Student: The target is ScpB, a subunit of the SMC-Scp complex from a Bacillota bacterium: MTAENPEIELAQIELSPEEIGLIEAMLFINGEPVATDEIAELTQYSAQFIDQQLTLLAKQREDRNEYGCNFFPVASGWQMVSKKEYTRILQEHFKTLNKPRKLSPTTLETLAIIASKQPISRPEIEMIRGVSADYGVNQLLLLGLIEETGKKPGSRANLYVTTKEFLVHFGLSSLKDLPKDKLPTRKGE

The starting minibinder has 67 residues: MSILKFLKRFLLQLFAIAVANGRFPFSTDGVKDFLDDFFGDDFSEYFGYDEEDEELVRELLEEFRRR

In silico complex, binder last:
């Protein structure tokens, strides 16, 4: 009478309490997301097993009030974060606990273009916006939210993509979480 | 759809995903205020914010909650 789906039948924690404690300490000390491959190397398990186990553990802890923090998948890795029900109370108490850097609306516009069309060049961004993208691109580079990923074929123009820091900034687990809608081309061409 | 309206909708979806992932505390009683807190004080002023936008956010949050 065993389920054929290993996820359901193996939906129990196989990591030892000591291994769980090691992973928690690693995530706590680092403070930033740790790649699943790095956790896997430390614990001598496969990355797939680590992802499965931490996903299950996070789900089991989600409703348990004795945990103030939980495992959170982000940027192809894991981070320890405060649980959302406690984050609201703490944010109110401290006024602003987890404040992302403010982007001007025009810089945010540029970021949204890059996130939706990446990899993309500065001239292509400018074509979409109808104005210079220099300021927005430079600000996003400075903040580490985008990076250069090579050259557009047949051009000297750099191509830009979002970074791991972009994923952290917006609380995304991976780029697959991004909206799939296609950015329209400019009308009138 | 205009480019600015498309980008607004993209950002609203991004916000809903972030909330659904538990990264940001959220109450449905103040969607506009939370968007301005999440993106920046002048987000709703620059991109515009109307009842259609609020309905989209609430629908997305409800959809992700059902997962």
């Amino acid at each position: 009478m065993t389920a054929e789906n290993p996820e359901i039948e193996l939906a129990q924690i196989e990591l030892s309490p000591e291994e769980i404690g090691l992973i928690e300490a690693m995530l706590f000390i680092n403070g930033e997301p740790v790649a699943t491959d790095e956790i896997a190397e430390l614990t001598q398990y496969s990355a797939q097993f680590i992802d499965q186990q931490l996903t299950l553990l996070a789900k089991q802890r989600e409703d348990r009030n004795e945990y103030g923090c939980n495992f959170f998948p982000v940027a192809s890795g894991w981070q320890m974060v405060s649980k959302k029900e406690y984050t609201r109370i703490l944010q109110e108490h401290f006024k602003t606990l987890n404040k992302p850097r403010k982007l001007s609306p025009t810089t945010l516009e540029t970021l949204a273009i890059i996130a939706s069309k990446q990899p993309i060049s500065r001239p292509e961004i400018e074509m979409i916006r109808g104005v210079s993208a220099d300021y927005g691109v430079n600000q996003l580079l400075l903040l580490g939210l985008i990076e250069e990923t090579g050259k557009k074929p047949g051009s000297r123009a750099n191509l830009y993509v979002t970074t791991k820091e972009f994923l952290v900034h917006f609380g995304l687990s991976s780029l697959k979480d991004l909206p799939k809608d296609k950015l329209p081309t400019r009308k009138g061409e | 759809m205009s480019i600015l309206k498309f980008l607004k909708r993209f950002l609203l979806q991004l916000f809903a995903i972030a909330v659904a992932n538990g990264r940001f505390p959220f109450s449905t009683d103040g969607v506009k205020d939370f968007l301005d807190d999440f993106f920046g004080d002048d987000f709703s002023e620059y991109f515009g914010y109307d009842e259609e936008d609020e309905e989209l956010v609430r629908e997305l949050l409800e959809e992700f909650r059902r997962r």

Where do they meet?

Tutor: The binder's first helix lies along target Leu108, Ala112, Phe170 and the loop from Pro179 to Pro184. The following binder loop reaches target Phe72 and Arg88, while helices two and three meet target Phe170, Pro105 and Glu109. All structures and binding effects here are computed, not measured.

Student: How does a candidate with p.Leu14Phe, p.Asp37Gln and p.Phe47Tyr compare with the start?

Tutor: It falls far short in predicted affinity, with no reliable pose. Originally, binder Leu14 rests against target Phe170 and Leu172, Asp37 grazes target Gln91, and Phe47 meets target Glu109. A ring at 14 may crowd its neighbours, but any of the three could be responsible.

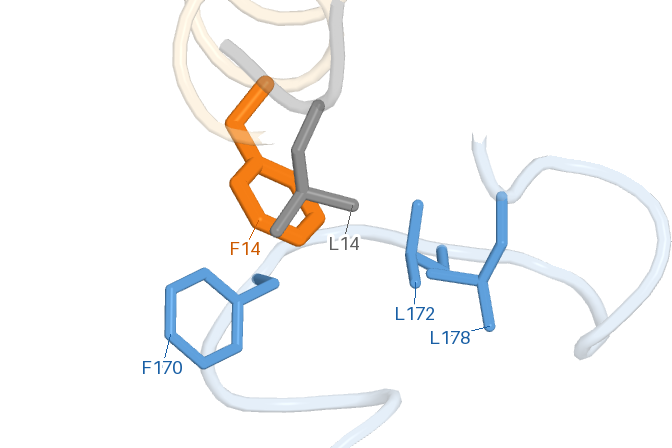
Position 14 in p.Leu14Phe near target Phe170, Leu172 and Leu178, with the old side chain gray, the new orange and the target blue. Only one of the repeated predictions is pictured each time, with dashes for its possible hydrogen bonds; the discussion ignores those that don't recur across predictions.

Student: Are p.Leu4Ser, p.Leu7Gln and p.Leu11Glu bad news for binding?

Tutor: Yes, very bad news in the prediction, which finds no convincing placement. Binder Leu4 only brushes the target, but Leu7 and Leu11 cover target Leu108, Ala112 and Ile113. Polar replacements probably suit that greasy patch poorly.

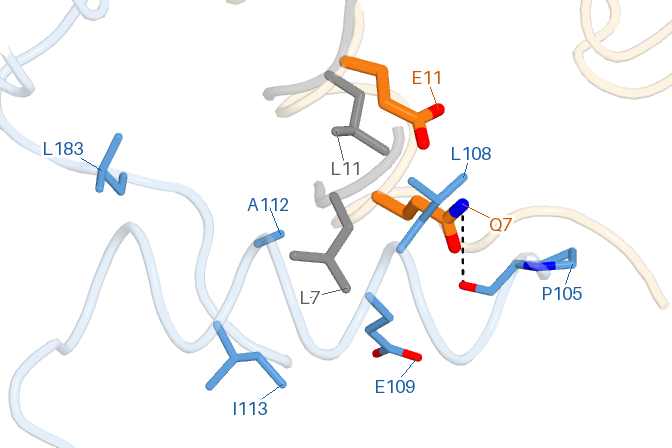
Mutations p.Leu7Gln and p.Leu11Glu near target Leu108, Glu109, Ala112 and Ile113.

Student: Would p.Phe6Leu, p.Ser27Arg and p.Phe38Arg make binding worse or better?

Tutor: Neither, by prediction. The binder shifts, and its Leu6 keeps only target Pro184 of the four loop residues the phenylalanine touches. Binder Arg38 trades target Phe170 for a backbone hydrogen bond to Lys102, while Arg27 gains a salt bridge with target Glu62. Gains may offset losses, and the start remains the current lead.

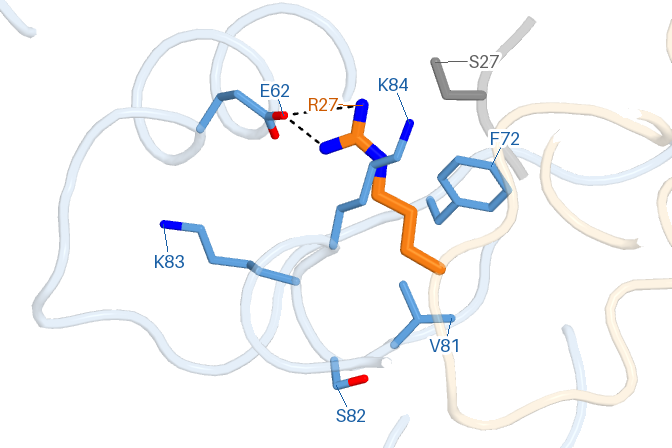
Mutation p.Ser27Arg near target Glu62, Phe72 and Ser82, with the old binder laid onto the new pose.

Student: Suppose someone swaps in p.Phe10Val, p.Leu11Glu and p.Arg23Trp. Is that an upgrade?

Tutor: No, a steep predicted downgrade, without a trustworthy pose. Valine likely cannot span target Ala112, Ala115, Ser116 and Pro179 as binder Phe10 does, and the arginine that hydrogen-bonds to target Gln79 is gone. Glutamate again faces a nonpolar patch.

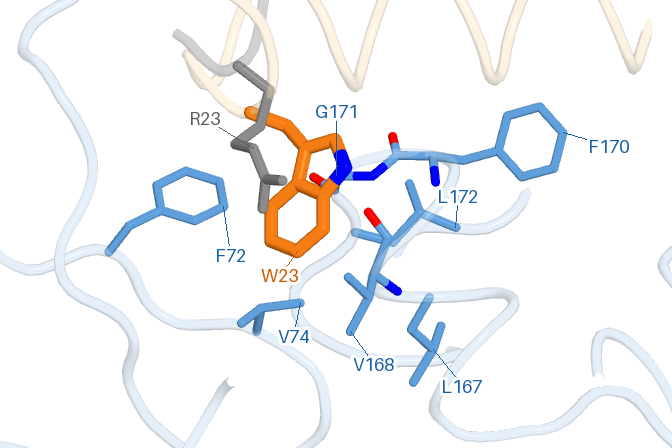
Mutation p.Arg23Trp near target Phe72, Phe170 and Gly171, with the variant laid onto the earlier pose.

Student: Any binding benefit from p.Gly22Val, p.Phe39Lys and p.Asp42Tyr?

Tutor: None; the set is a predicted liability. In a shifted pose, binder Val22 gains target Thr87 and Tyr42 adds target Ser104. However, binder Lys39 abandons target Leu108 and Phe170, and that lost hydrophobic cover may outweigh the gains.

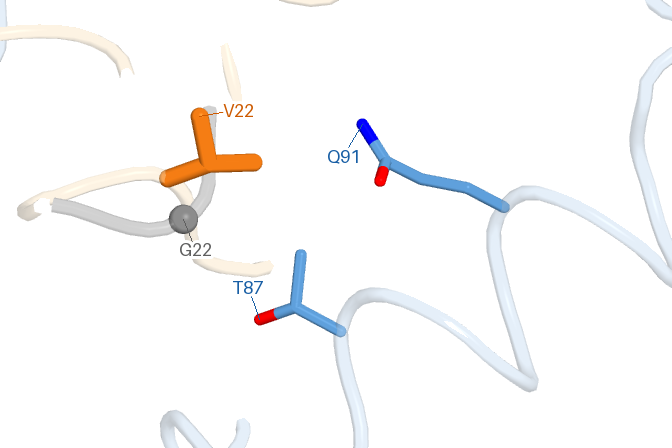
Mutation p.Gly22Val near target Thr87 and Gln91, with the old binder laid onto the new pose.

Student: Are p.Ile3Gln, p.Phe6Trp and p.Asp37Asn likely to hurt the interaction?

Tutor: Yes, they are expected to hurt. Binder Trp6 adds a hydrogen bond to the backbone of target Lys182, but Gln3 only skims target Ile128, where isoleucine packs, and Asn37 has no lasting contact. Losing the nonpolar pairing at 3 is a plausible cost.

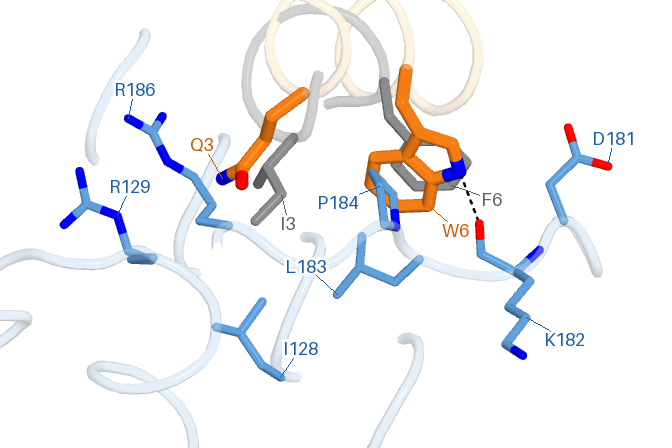
Mutations p.Phe6Trp and p.Ile3Gln near target Ile128, Lys182, Leu183 and Pro184.

Student: How do p.Phe6Met, p.Pro25Arg and p.Tyr46Asp compare with the current lead?

Tutor: They fall far below it in the prediction, and the pose is uncertain. Two binder rings disappear, including Tyr46, which hydrogen-bonds to target Glu109. Aspartate could repel that glutamate, just as arginine replacing binder Pro25 could repel target Arg88.

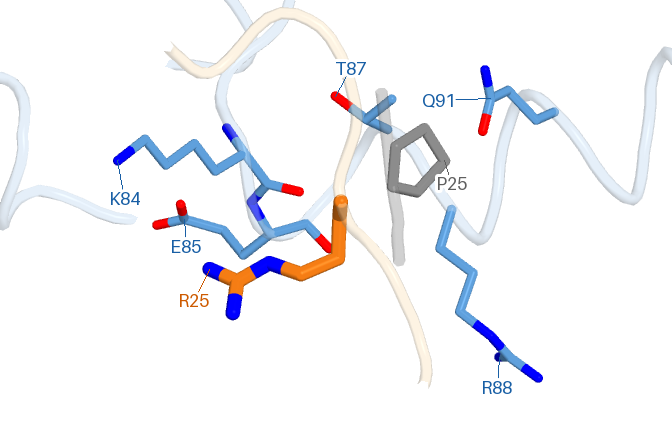
Mutation p.Pro25Arg near target Thr87, Arg88 and Gln91.

Student: Do p.Phe10Tyr, p.Pro25Met and p.Asp42Ile spell trouble?

Tutor: Yes, serious trouble for predicted binding. Binder Tyr10 and Ile42 keep the old partners, while Met25 loses target Thr87. Elsewhere, binder Phe38 and Phe39 leave target Phe170, and Phe43 leaves target Leu108. Perhaps the added hydroxyl fits badly, but the contacts don't identify a culprit.

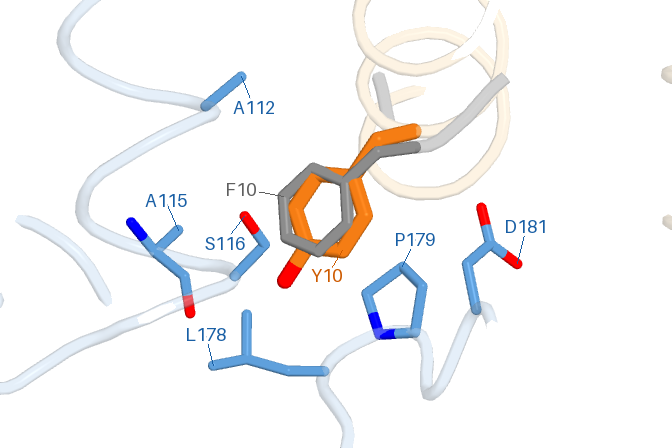
Mutation p.Phe10Tyr near target Ala112, Ala115, Ser116 and Pro179.

Student: Worse or better with p.Asn21Val, p.Gly22Glu and p.Tyr46Met?

Tutor: Much worse, as modelled, with no dependable pose. Binder Asn21 hydrogen-bonds to the backbone of target Gly171, and Tyr46 to target Glu109; neither replacement side chain can do that. Losing binder Gly22 might also strain the loop.

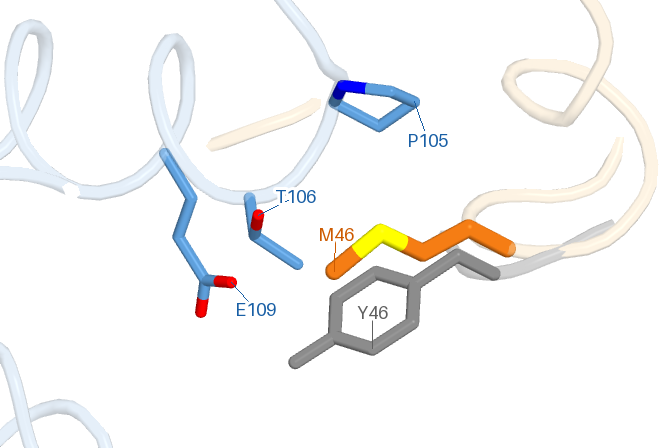
Mutation p.Tyr46Met near target Pro105, Thr106 and Glu109.

Student: Would p.Leu11Phe, p.Phe38Val and p.Phe39Tyr be an upgrade?

Tutor: No, a computed downgrade. Binder Phe11 keeps target Leu108 and Ala112, but Val38 exchanges target Phe170 for Pro100, and Tyr39 loses target Leu108. The hydrophobic cluster seems to loosen.

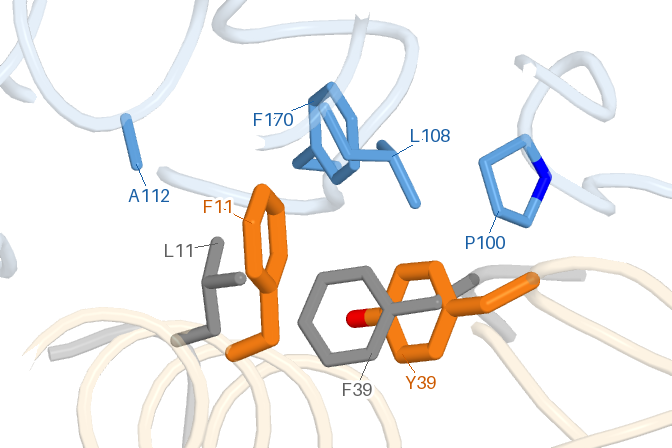
Mutations p.Phe39Tyr and p.Leu11Phe near target Leu108, Ala112 and Phe170.

Student: Any benefit from p.Leu7Phe, p.Phe39Tyr and p.Phe47Met?

Tutor: None; predicted binding weakens. Binder Tyr39 keeps both partners this time, but Met47 scarcely reaches target Glu109. Binder Phe7 gains target Leu183, yet both it and Leu11 lose target Ala112, suggesting that the ring props the helix away.

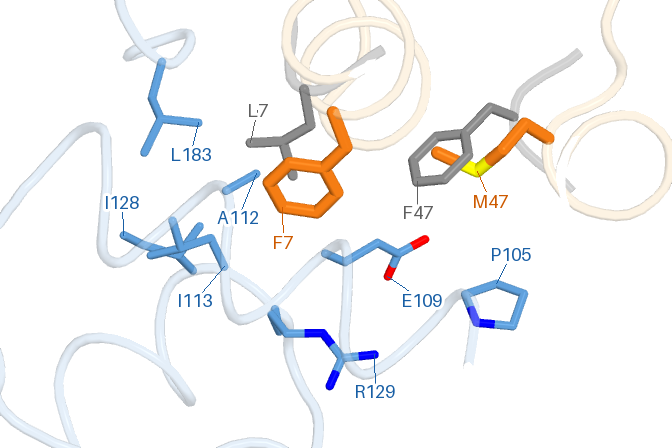
Mutations p.Leu7Phe and p.Phe47Met near target Glu109, Ala112, Ile113 and Leu183.

Student: Are p.Leu4Lys, p.Phe6Trp and p.Leu14Ile likely to hurt?

Tutor: No, they are predicted to help greatly, and this candidate becomes the current lead. Binder Trp6 keeps the loop contacts, adds target Ser116 and hydrogen-bonds to the target Lys182 backbone, as its ring NH allows. Binder Ile14 keeps target Phe170 and trades Leu172 for Leu178, while Lys4 still only grazes target Glu109. Tryptophan also appears in a weaker candidate, so it cannot take sole credit.

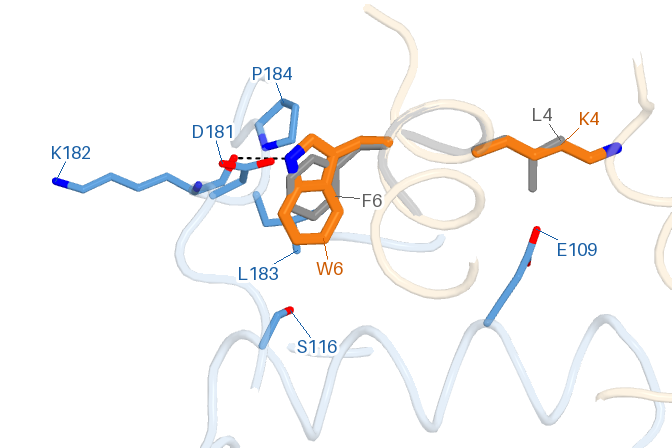
Mutations p.Phe6Trp and p.Leu4Lys near target Glu109, Ser116, Lys182 and Pro184.

Student: How do p.Trp6Ile, p.Gly22Lys and p.Tyr46Gln compare with that new lead?

Tutor: They fall far short in predicted affinity. The pose moves, binder Ile6 retains only target Pro184, and Lys22 finds no stable partner. Binder Gln46 loses the bond to target Glu109 and just brushes Pro105. Removing both rings probably strips away two anchors.

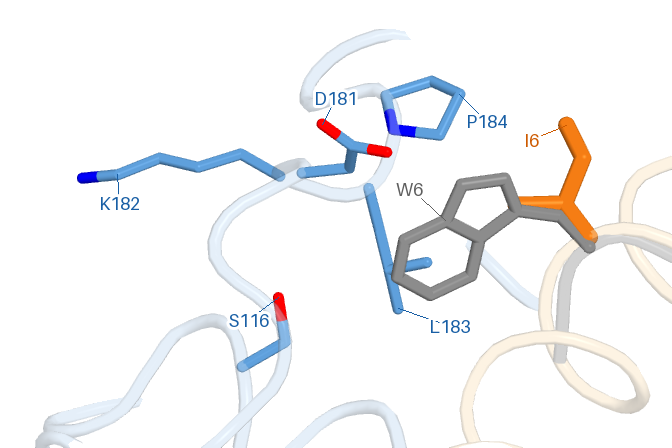
Mutation p.Trp6Ile near target Ser116, Lys182, Leu183 and Pro184.

Student: Are p.Ile3Asn, p.Asn21His and p.Phe43Ile bad news?

Tutor: Yes, predicted binding drops sharply. Binder His21 preserves the bond to target Gly171 but loses Phe72. As the binder shifts, its Asn3 moves from target Ile128 to Pro184, and Ile43 from target Leu108 to Pro105. The lost hydrophobic packing likely matters.

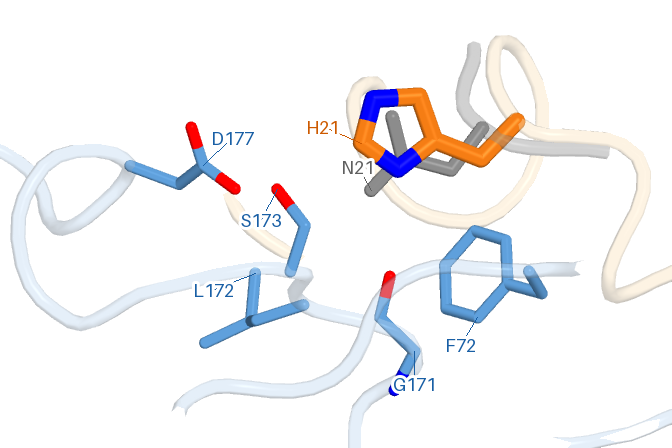
Mutation p.Asn21His near target Phe72, Gly171 and Leu172.

Student: Would p.Leu7Val, p.Ser44Phe and p.Glu45Asp make it worse or better?

Tutor: Better, by prediction, so all three mutations enter the current lead. Binder Val7 keeps target Glu109 and Ala112 but releases Ile113 and Leu183, while Ile14 gains target Pro179. Binder positions 44 and 45 make no sustained contact before or after. A smaller residue may let the helix settle, though the contacts don't clearly explain the gain.

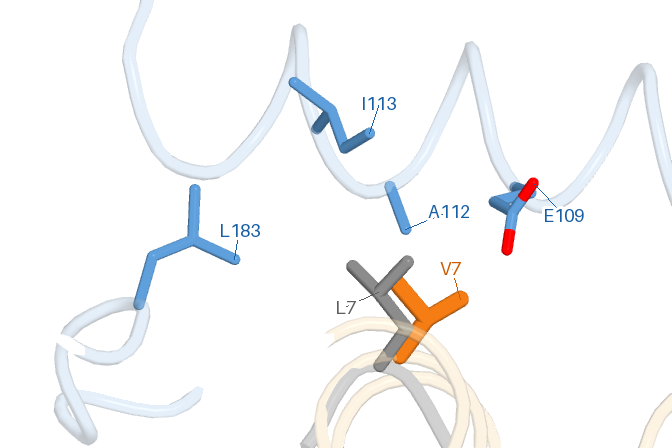
Mutation p.Leu7Val near target Glu109, Ala112, Ile113 and Leu183.

Student: Suppose we add p.Gln13Arg, p.Phe34Leu and p.Phe43Glu. An upgrade?

Tutor: No, a large predicted downgrade. Binder Arg13 gains a salt bridge with target Asp181, but Leu34 loses target Arg88 and Glu43 loses target Leu108. The new charge pair apparently cannot make up for two missing rings.

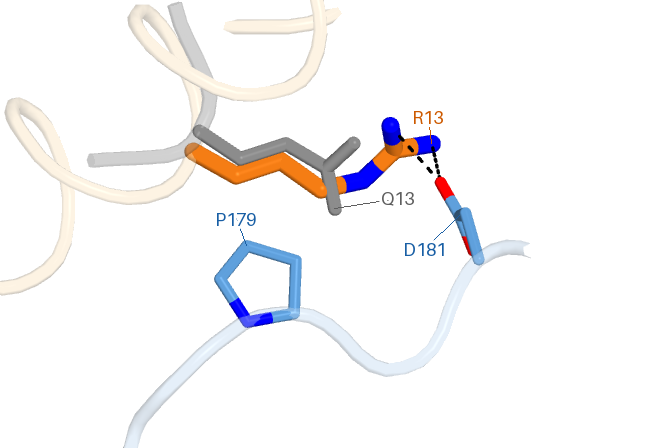
Mutation p.Gln13Arg near target Pro179 and Asp181.

Student: Any benefit from p.Ile3Leu, p.Gly22Tyr and p.Arg23His?

Tutor: None; together they are a modelled liability. Binder Leu3 keeps target Ile128 but swaps Pro184 for Ile113. Binder Tyr22 bonds to the backbone of target Val168 in place of Thr87, and His23 leaves target Val81 and Gly171 for Glu62 and Lys84. The rearranged loop may fit less well.

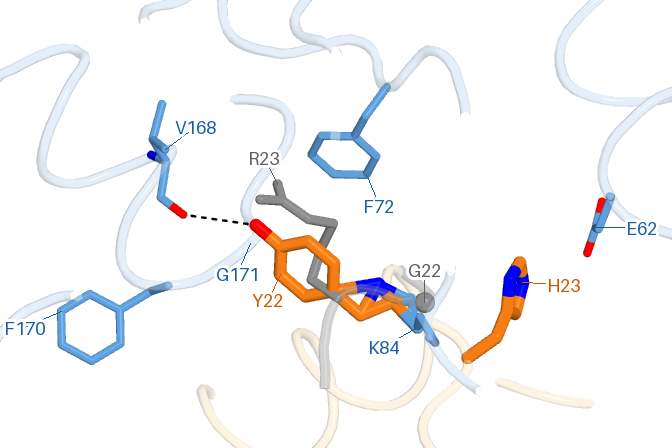
Mutations p.Arg23His and p.Gly22Tyr near target Glu62, Lys84, Val168 and Gly171, with the old binder laid onto the new pose.

Student: Which design comes out best overall?

Tutor: The one carrying p.Leu4Lys, p.Phe6Trp, p.Leu7Val, p.Leu14Ile, p.Ser44Phe and p.Glu45Asp. It has a confidently modelled interface and far better predicted binding than the start: MSIKKWVKRFLLQIFAIAVANGRFPFSTDGVKDFLDDFFGDDFFDYFGYDEEDEELVRELLEEFRRR

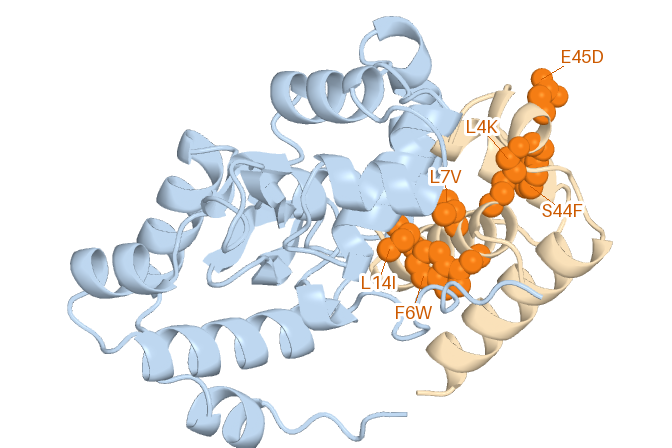
The final complex, with the target pale blue, the binder pale orange and the changed side chains as orange spheres.

Student: So what does this target want from a binder?

Tutor: The predictions favor a hydrophobic first helix: Ile3 against target Ile128, Trp6 against the target Lys182 loop, Phe10 and Leu11 over target Ala112, and compact aliphatic residues at 7 and 14. They also favor binder phenylalanines at 38, 39 and 43 around target Phe170 and Leu108, with binder Asn21 and Tyr46 hydrogen-bonding to target Gly171 and Glu109.

They disfavor polar residues at binder positions 3, 7 and 11, bulky rings at 7 and 14, and replacing Gly22, Pro25 or Tyr46. Because the mutations come in groups, each of these preferences remains an inference.